Redesigning an antibody against an Enterobacterales DUF2493 domain

The target is a DUF2493 domain-containing protein from Enterobacterales, possibly one domain of a longer protein. The binder is an antibody Fv, a heavy-chain variable domain paired with a light-chain one. Every structure and every binding outcome below was computed, not measured in a laboratory, so whether any of these designs really binds is unknown.

Target sequence: MRVLICAGRFYADIHSVTRVLDLYHQSIAISVVIHGGHQSLGGVIEGWARENSAHVVRYPANWSLYGKYAEIRRNLFMLEDSQPELLLAFPGGEDTADCIKLARNAGIKVIEVEI

Starting design: VH: EVQLQQSGAELVRAGSSVKMSCKASGYTFTGANINWVKQRPGQGLEWIGYIDAGNGDTKYNEKFKGKTTLTVDKSSSTAYMQLRSLTSEDSAVYFCARTLLTHVIGRFDYWGQGTTLTVSS VL: DISMTQGTSSLSARLGDRVTISCRASQDIGILVNWYQQKPDGTVSLLIYYMDELHSGVPSRFSGSGSGTDYSLTISTLEQEDIATYFCQQSWDFPYTFGGGTKLEIK

Structure prediction before any mutation:
Amino acid sequence: MRVLICAGRFYADIHSVTRVLDLYHQSIAISVVIHGGHQSLGGVIEGWARENSAHVVRYPANWSLYGKYAEIRRNLFMLEDSQPELLLAFPGGEDTADCIKLARNAGIKVIEVEI
Amino acid sequence: EVQLQQSGAELVRAGSSVKMSCKASGYTFTGANINWVKQRPGQGLEWIGYIDAGNGDTKYNEKFKGKTTLTVDKSSSTAYMQLRSLTSEDSAVYFCARTLLTHVIGRFDYWGQGTTLTVSS
Amino acid sequence: DISMTQGTSSLSARLGDRVTISCRASQDIGILVNWYQQKPDGTVSLLIYYMDELHSGVPSRFSGSGSGTDYSLTISTLEQEDIATYFCQQSWDFPYTFGGGTKLEIK
């Protein structure tokens, strides 16, 4: 299963992220973990993937090329290129809300993880 | 080459129904949505809805929900639009247009030639 | 519903002119605007998607841009084959909606 993870820039609850990934991995094996290069959680997500023999695909925003549109362009490319089967959305701001909206419009299953 | 070939012009009486077709070729039919778009003479374009050619799921513009039924036949790679309870307001050119399922956001990358519907009283 | 407004319904220009066609969205739609060309024979083609991405086979004289809720299609050097009606379309939210169109004529 290909799983996309979105979270707020300052979301730092590594235990919650790891627990939710473990839960879904036990139910349906996660083969690919996809993320936007989250500064606080990126290393945790990638470490989890290594421990669970899952592939990692990272989609950083190109601020120098796209300026204020960098995140929306990254989200569109990320969704089109990686074709995630599930979005795990942790608490976040405007970029996370946009990612959720785009995934739902594309028919991707979205799980919003509660605080 | 991608082609969407639509059925011929229709002249029908008010109150009746019509079913028009959109035959796809040059791509994997079940890998796309087929959208339908209305254009009244001298006016802009209105999105009617789409059908997922793979699983048959539909999305309708609320304005057209009671008017329109979208279907597909996978074996012939053909999409259909039925319009019911026809009035003069339904006289228009109707286009089918493709959106690939791999394109997250709806853009209509290939269009049929249009089917002209004339509703007479 | 998100409305898309093309303030100019008809525009005349000379061959070789730079032409800009405007479109305004009723709310923030980010880069989720597409542009279509309808030739006089009724044929419709995609020109631009995601505000400024050229669709395959579209000549480089076409470009798109946007700022805020204002979007533009530009033809850098107008050619005879560019006689058409141009529509913007938003794909931010359902129902998808189109602008009213701008008919371009060459003098």

Residues are numbered sequentially along each chain as shown. The starting design sat on two target helices and the loops beside them. One helix offered Ile72, Arg73, Leu76, Phe77 and Glu80, and the other offered Asp98, Lys101, Leu102, Asn105 and Ala106. The surface was therefore mixed, with greasy patches ringed by charges.

The heavy chain reached it through its third loop, CDR-H3. There Val104 packed on the target's Leu79, Glu80 and Ala106, Ile105 packed on Leu76 and Leu102, and Arg107 formed a salt bridge with Glu80. The light chain used all three of its loops. In CDR-L1, Ile31 covered Tyr69, Ile72, Arg73 and Leu76, with Leu32 also on Leu76. In CDR-L2, Tyr50 packed on Leu76 and Glu80 and hydrogen-bonded to Glu80, Met51 lay on Tyr69, and Asp52 and Glu53 both paired with Arg73. In CDR-L3, Trp92 packed on Lys101, Asp93 formed a salt bridge with that same lysine, and Phe94 packed on Asn105. This was the first current lead.

1. The first design carried four edits: heavy-chain Ile105 to Met and Arg107 to Tyr, and light-chain Glu53 to Asp and Phe94 to Thr. Together they were predicted to impair binding, so the current lead stayed. Met105 kept Leu102 and picked up Asn105 but left Leu76, while neighboring Val104 spread onto Leu76 and Leu102. Asp53 held the salt bridge with the target's Arg73. Tyr107, however, lost the salt bridge with Glu80, and Thr94 no longer held Asn105. Those two losses probably outweighed the gains, though the edits were not tested separately.

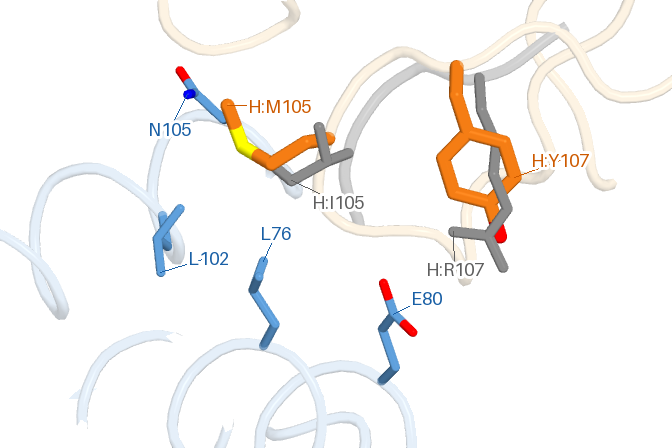
Heavy-chain Ile105 to Met and Arg107 to Tyr, with the target's Leu76, Glu80, Leu102 and Asn105; the old side chains are gray, the new ones orange and the target residues blue. In every panel, a dashed line is a polar contact in that particular model; the discussion ignores those that don't recur across predictions.

2. The second design made a single edit, light-chain Glu53 to Ile in CDR-L2. Binding was predicted to stay about the same, and the current lead was kept. Glu53 had paired with the target's Arg73, whereas Ile53 made no lasting contact. Light-chain Asp52 still paired with that arginine, which may be why a second negative charge could be spared.

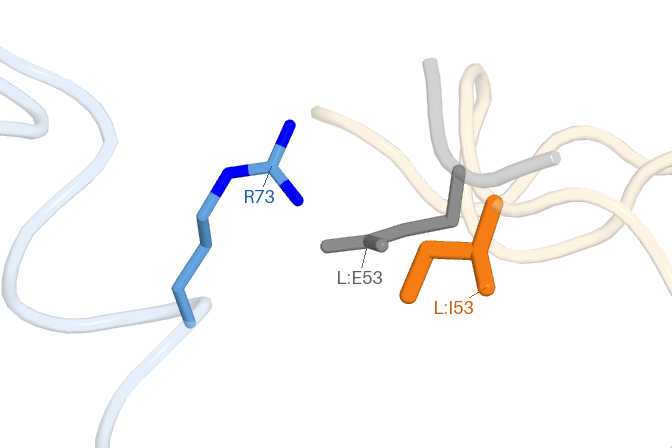
Light-chain Glu53 to Ile, with the target's Arg73.

3. Next came heavy-chain Thr102 to His with light-chain Tyr50 to Asn, Asp52 to Glu and Phe94 to Asn. This design was predicted to bind worse than the current lead, which remained in place. Before the edits, Tyr50 covered Leu76 and Glu80, Asp52 paired with Arg73, Phe94 packed on Asn105, and Thr102 only grazed Glu80 and Gln83. The model could not place the edited design reliably, so its new contacts cannot be read and the drop cannot be pinned on any one edit.

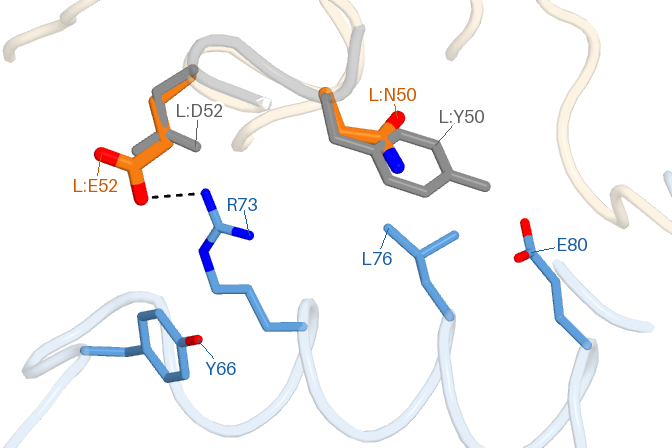
Light-chain Tyr50 to Asn and Asp52 to Glu, with the target's Tyr66, Arg73, Leu76 and Glu80.

4. The fourth design combined heavy-chain Val104 to Ile with light-chain Ile31 to His, Tyr50 to Arg and Phe94 to Ser. It too was predicted to bind worse, and none of its edits was carried forward. Ile104 kept all of Val104's contacts. His31 gained a hydrogen bond to the target's Arg73 but gave up Ile72 and Leu76. Arg50 formed a salt bridge with Glu80, stayed on Leu76 and added a backbone hydrogen bond to Arg73. Ser94 lost Asn105. Around Tyr69, light-chain Asp28 and Gly68 gained contacts while Met51 lost its own. A likely reading is that new polar contacts did not repay the greasy ones given up, but the four edits cannot be separated.

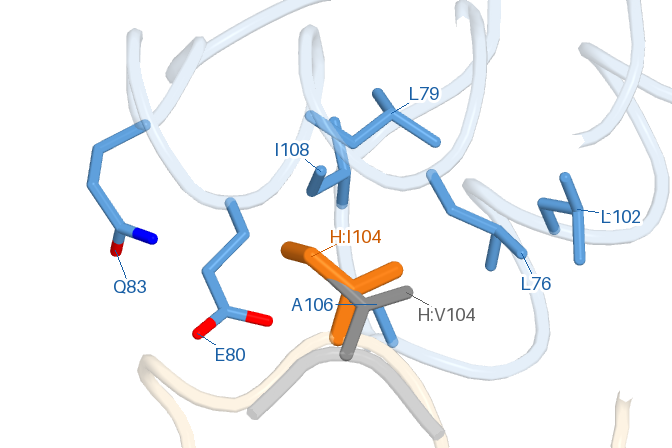
Heavy-chain Val104 to Ile, with the target's Leu76, Leu79, Glu80, Gln83, Leu102, Ala106 and Ile108.

5. The fifth design changed one residue in CDR-H3, heavy-chain Val104 to Gly. This edit was predicted to improve binding, and the design became the current lead. Val104 had packed on the target's Leu79, Glu80 and Ala106. Gly104 has no side chain to do that, but its backbone formed a hydrogen bond to Glu80. Nearby, the backbone of heavy-chain Leu101 gained a hydrogen bond to Gln83, Ile105 reached Ala106, and light-chain Leu32 reached Leu102. Light-chain Trp92 lost its backbone hydrogen bond to Lys101. Glycine's small size and flexibility may have let the loop resettle to make these contacts.

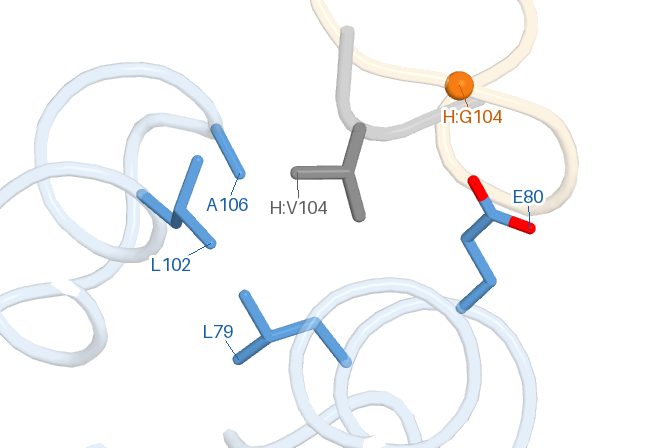
Heavy-chain Val104 to Gly, with the target's Leu79, Glu80, Leu102 and Ala106.

6. The sixth design made four heavy-chain edits: Asp52 to Asn, Asp57 to Asn, Gly104 back to Val, and Ile105 to Val. Its predicted binding was about level with the current lead, which was retained. Positions 52 and 57, in CDR-H2, had no lasting contact with the target before or after. Val104 again packed on Leu79, Glu80 and Ala106, and now on Leu102 too. Val105, shorter than isoleucine, only grazed Leu76, Glu80 and Leu102. Gains at 104 may have offset losses at 105. The result also warns that glycine's advantage at 104 may depend on its surroundings.

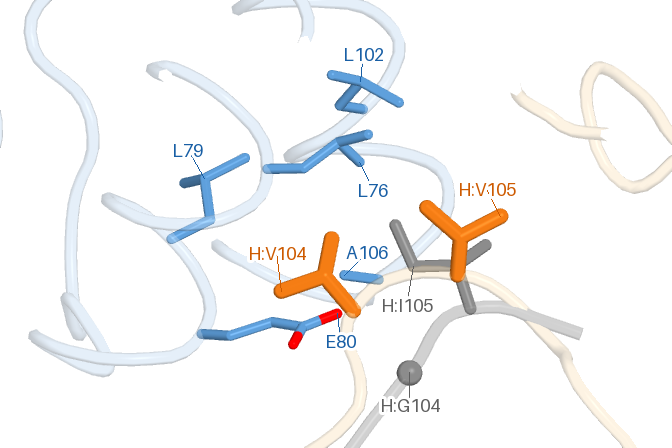
Heavy-chain Gly104 to Val and Ile105 to Val, with the old binder laid onto the new pose and the target's Leu76, Leu79, Glu80, Leu102 and Ala106.

7. The seventh design joined heavy-chain Leu101 to Gln and Ile105 to Tyr with light-chain Ile31 to Met and Phe94 to Leu. The predicted loss of binding was large, and the current lead held. Ile105 had packed on the target's Leu76, Leu102, Asn105 and Ala106; Tyr105 kept only Ala106 and added Leu79. Met31 held Tyr69 but dropped Ile72, Arg73 and Leu76. Gln101 lost the backbone hydrogen bond to Gln83, while Leu94 still packed on Asn105. The loss of greasy contact at positions 31 and 105 is a plausible cause, but their shares are unknown.

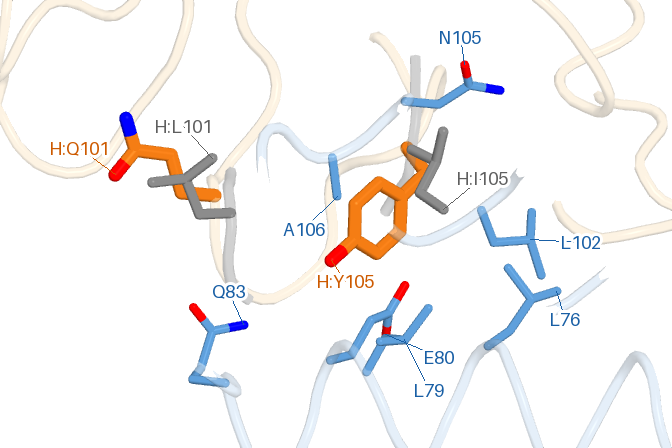
Heavy-chain Ile105 to Tyr and Leu101 to Gln, with the target's Leu76, Leu79, Glu80, Gln83, Leu102, Asn105 and Ala106.

8. The eighth design tested heavy-chain Thr102 to Leu alone. It was predicted to bind worse, leaving the current lead unchanged. Thr102 had packed on the target's Gln83. Leu102 did the same and added a backbone hydrogen bond to Gln83, while neighboring Leu101 lost its own. One hydrogen bond had simply replaced another, so the contacts do not explain the drop.

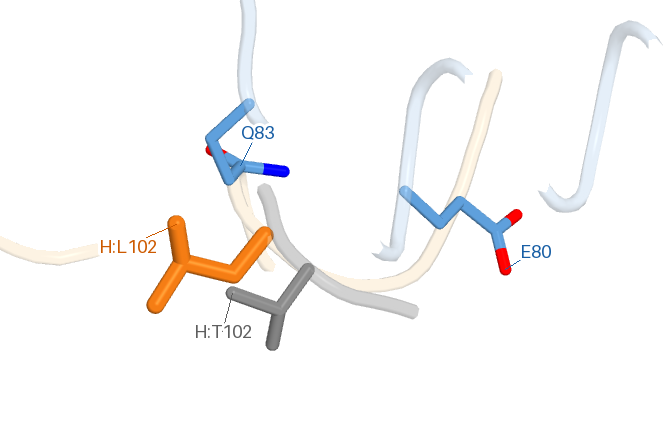
Heavy-chain Thr102 to Leu, with the target's Glu80 and Gln83.

9. The ninth design brought together heavy-chain Thr99 to Leu, Leu101 to Val and Thr102 to Met with light-chain Gly30 to Gln. The set was predicted to improve binding, and all four edits entered the current lead. Position 99 made no lasting contact either way. Val101 lost the backbone hydrogen bond to the target's Gln83, and the backbone of Met102 supplied one instead. In CDR-L1, Gly30 had only grazed Ile72, whereas Gln30 packed on it. Light-chain Ser67 and Gly68 gained contacts with Tyr69, though Ile31 lost Leu76 and Tyr50 lost Glu80. Gln30's longer side chain may have helped, but no edit was isolated.

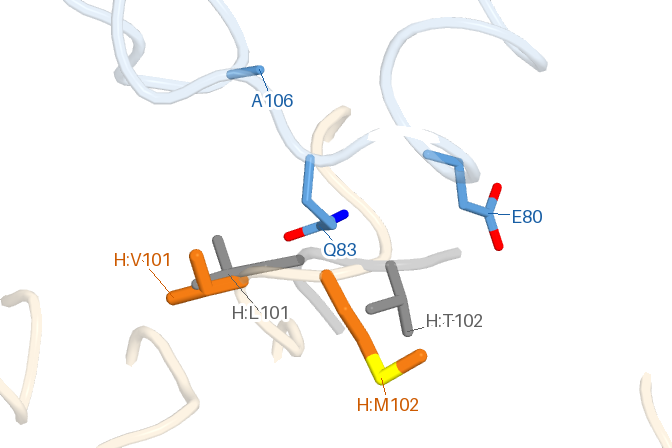
Heavy-chain Thr102 to Met and Leu101 to Val, with the target's Glu80, Gln83 and Ala106.

10. The tenth design trimmed one CDR-L1 residue, light-chain Leu32 to Val. Predicted binding barely moved, and the current lead stayed as it was. Leu32 had packed on the target's Ile72 and Leu76. The smaller Val32 kept only Leu76, but neighboring Ile31 regained its contact there, which may have made up the difference.

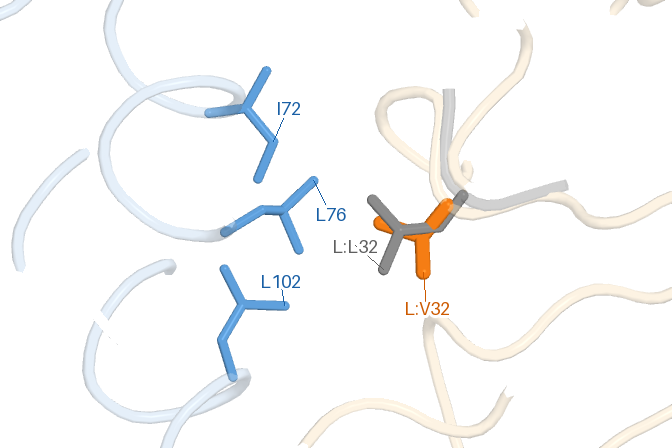
Light-chain Leu32 to Val, with the target's Ile72, Leu76 and Leu102.

11. The eleventh design put a charge into CDR-L3 with light-chain Tyr96 to Asp. It was predicted to bind about as well as the current lead, which was not replaced. Tyr96 had only brushed the target's Asn105, and Asp96 did not hold it at all. The position probably sits too far out of the contact to matter much.

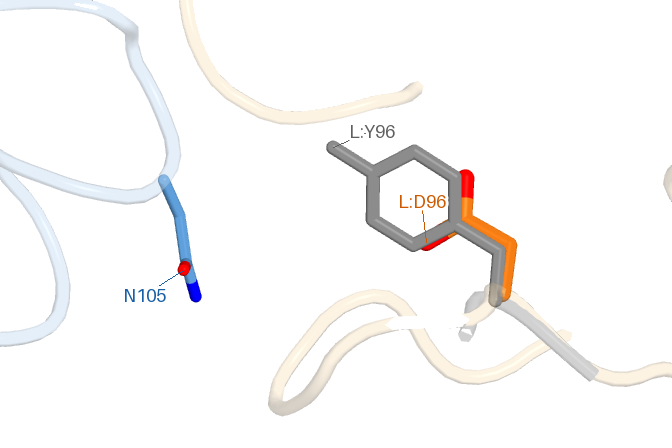
Light-chain Tyr96 to Asp, with the target's Asn105.

12. The twelfth design enlarged a CDR-L2 side chain, light-chain Tyr50 to Trp. It was predicted to bind better and became the current lead. In the previous lead, Tyr50 packed only on the target's Leu76. Trp50 covered both Leu76 and Glu80, and Ile31 regained Leu76, while Leu32 let go of Ile72. The likely reason is tryptophan's larger aromatic surface, which suits a greasy leucine and can also lie against the glutamate's side chain.

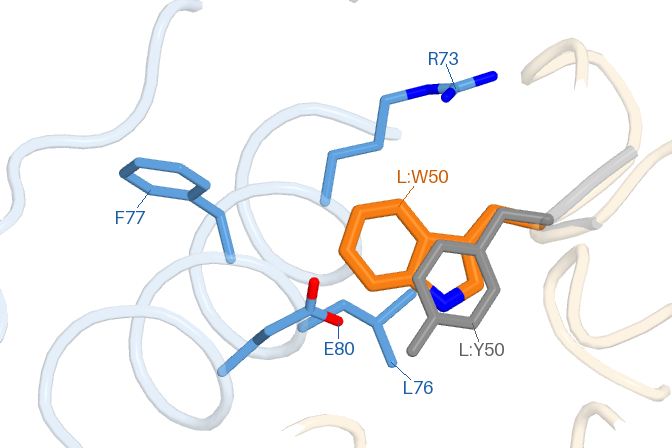
Light-chain Tyr50 to Trp, with the target's Arg73, Leu76, Phe77 and Glu80.

13. The thirteenth design placed a positive charge in CDR-H3 with heavy-chain His103 to Lys. This edit was predicted to impair binding, and the current lead was kept. His103 had only grazed the target's Glu80. A lysine might be expected to pair with that glutamate, but Lys103 packed on Gln83 instead, and Met102 lost its backbone hydrogen bond to Gln83. That disturbance may account for the loss.

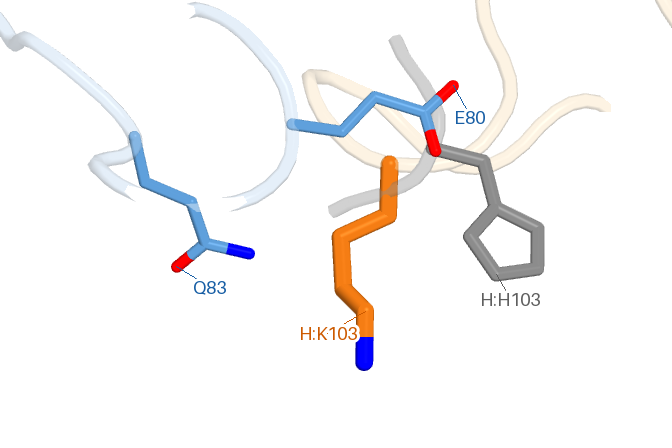
Heavy-chain His103 to Lys, with the target's Glu80 and Gln83.

14. The fourteenth design replaced a CDR-L3 aromatic, light-chain Trp92 to Gln. Binding was predicted to become far worse, so the edit was dropped. Trp92 had packed on the target's Lys101 and Leu102, and its backbone had hydrogen-bonded to Asn105. Gln92 merely skimmed Lys101. Heavy-chain Ile105 also lost Leu102 and Asn105, while Met102 shifted toward Gln83, Pro84 and Ala106. Glutamine probably lacks the broad greasy surface needed to cover this patch.

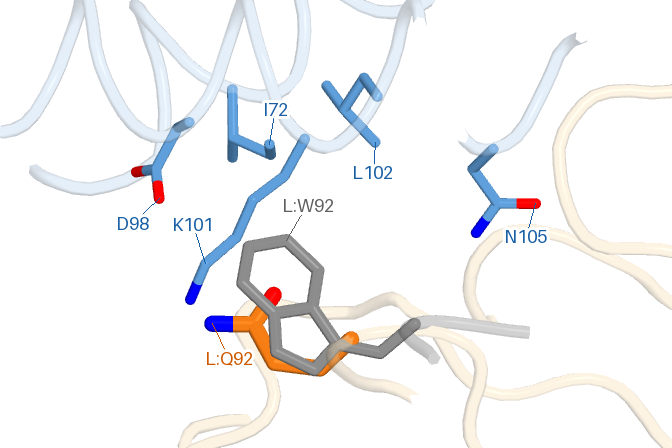
Light-chain Trp92 to Gln, with the target's Ile72, Asp98, Lys101, Leu102 and Asn105.

15. The fifteenth design made four edits: heavy-chain Arg107 to Leu, and light-chain Ile31 to Thr, Asp52 to Phe and Phe94 to Tyr. It was predicted to bind far worse, and the current lead remained. The old residues had given a salt bridge from Arg107 to Glu80, another from Asp52 to Arg73, broad packing by Ile31, and packing by Phe94 on Asn105. The edited design could not be placed with any certainty. Losing two charged partners at once is a plausible cause, but the edits were not separated.

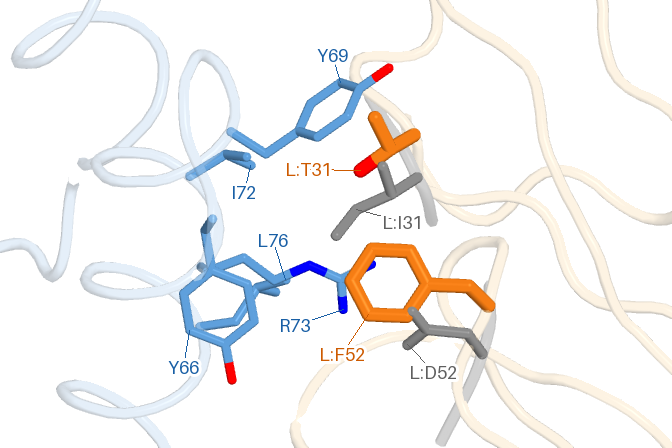
Light-chain Ile31 to Thr and Asp52 to Phe, with the target's Tyr66, Tyr69, Ile72, Arg73 and Leu76.

16. The sixteenth design returned to CDR-L3 with light-chain Trp92 to Asn. Again a large loss of binding was predicted, and the current lead was unchanged. Asn92 formed a hydrogen bond to the target's Lys101, and light-chain Gln30 gained one to Asp98. Against that, the packing on Lys101 and Leu102 and the backbone hydrogen bond to Asn105 were gone, as was Asp93's salt bridge with Lys101. As with glutamine, a small polar side chain probably could not replace the tryptophan's surface.

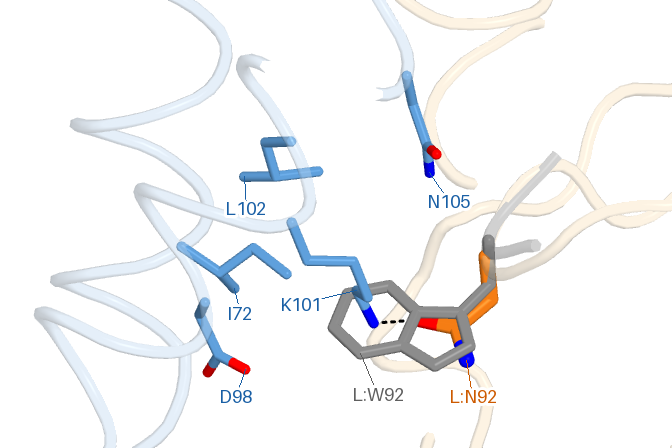
Light-chain Trp92 to Asn, with the target's Ile72, Asp98, Lys101, Leu102 and Asn105.

17. The seventeenth design revisited CDR-H3 with heavy-chain Gly104 to Thr. It was predicted to bind worse, and the current lead stood. Gly104 by now only grazed the target's Asn105 and Ala106. Thr104 packed on Glu80, Ile105 gained Leu76, and Trp50 gained Phe77. More contacts came with a poorer prediction, so the contacts do not explain this result.

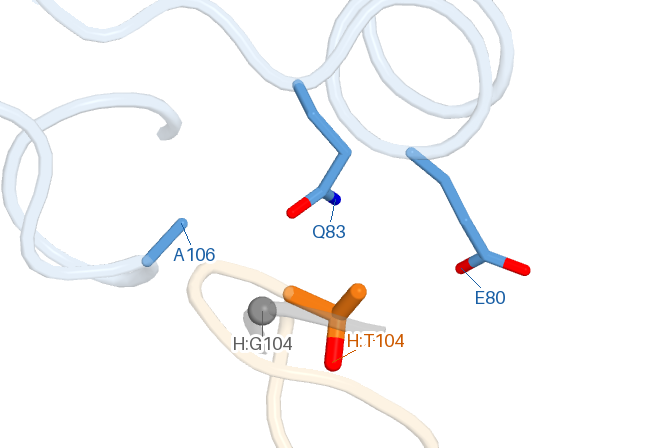
Heavy-chain Gly104 to Thr, with the target's Glu80, Gln83 and Ala106.

The best design overall was therefore the one reached with light-chain Tyr50 to Trp. It also carried heavy-chain Val104 to Gly, Thr99 to Leu, Leu101 to Val and Thr102 to Met, and light-chain Gly30 to Gln. It was predicted to bind far better than the starting design, with a confidently modelled interface.

Final design: VH: EVQLQQSGAELVRAGSSVKMSCKASGYTFTGANINWVKQRPGQGLEWIGYIDAGNGDTKYNEKFKGKTTLTVDKSSSTAYMQLRSLTSEDSAVYFCARLLVMHGIGRFDYWGQGTTLTVSS VL: DISMTQGTSSLSARLGDRVTISCRASQDIQILVNWYQQKPDGTVSLLIYWMDELHSGVPSRFSGSGSGTDYSLTISTLEQEDIATYFCQQSWDFPYTFGGGTKLEIK

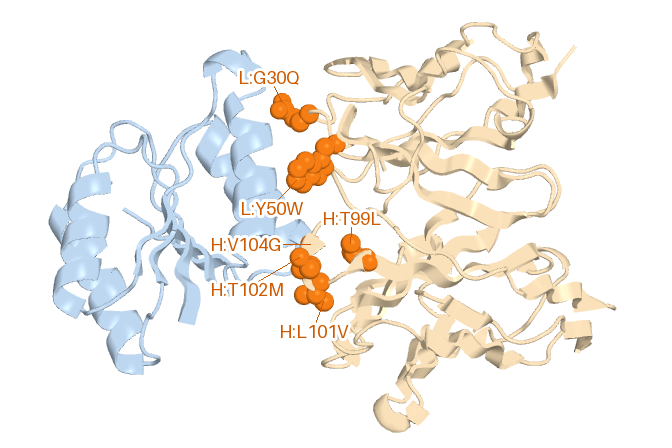
The whole final complex, with the target in pale blue, the binder in pale orange and the side chains that differ from the start as orange spheres.

What this target wants from a binder, as far as the predictions go, is greasy and aromatic cover over its two helices, with charges matched at the edges. The clearest lesson is at light-chain position 92. The predictions favor tryptophan there, over Lys101 and Leu102, and both small polar replacements, each tested alone, were costly. At light-chain position 50 they favor a large aromatic over Leu76 and Glu80. Tryptophan beat tyrosine in a direct test, while asparagine and arginine appeared only in weaker groups.

At heavy-chain position 104, glycine beat valine and threonine in single tests, but valine held level when it came with other edits, so the preference is not absolute. Position 102 is sensitive as well: leucine alone hurt, while methionine arrived in a group that helped. Lysine at 103 is best avoided, even with Glu80 close by.

Other advice is less certain because the edits came in groups. Isoleucine at light-chain 31 and phenylalanine at light-chain 94 were replaced only in designs that lost ground. The same is true of two charged residues, heavy-chain Arg107 facing Glu80 and light-chain Asp52 facing Arg73. Keeping all four is the cautious choice. Isoleucine at heavy-chain 105 also looks worth keeping, since tyrosine and methionine came in losing groups, although valine came in one that held level. Light-chain positions 32, 53 and 96 tolerated the single changes tried, which makes them the freer places to explore.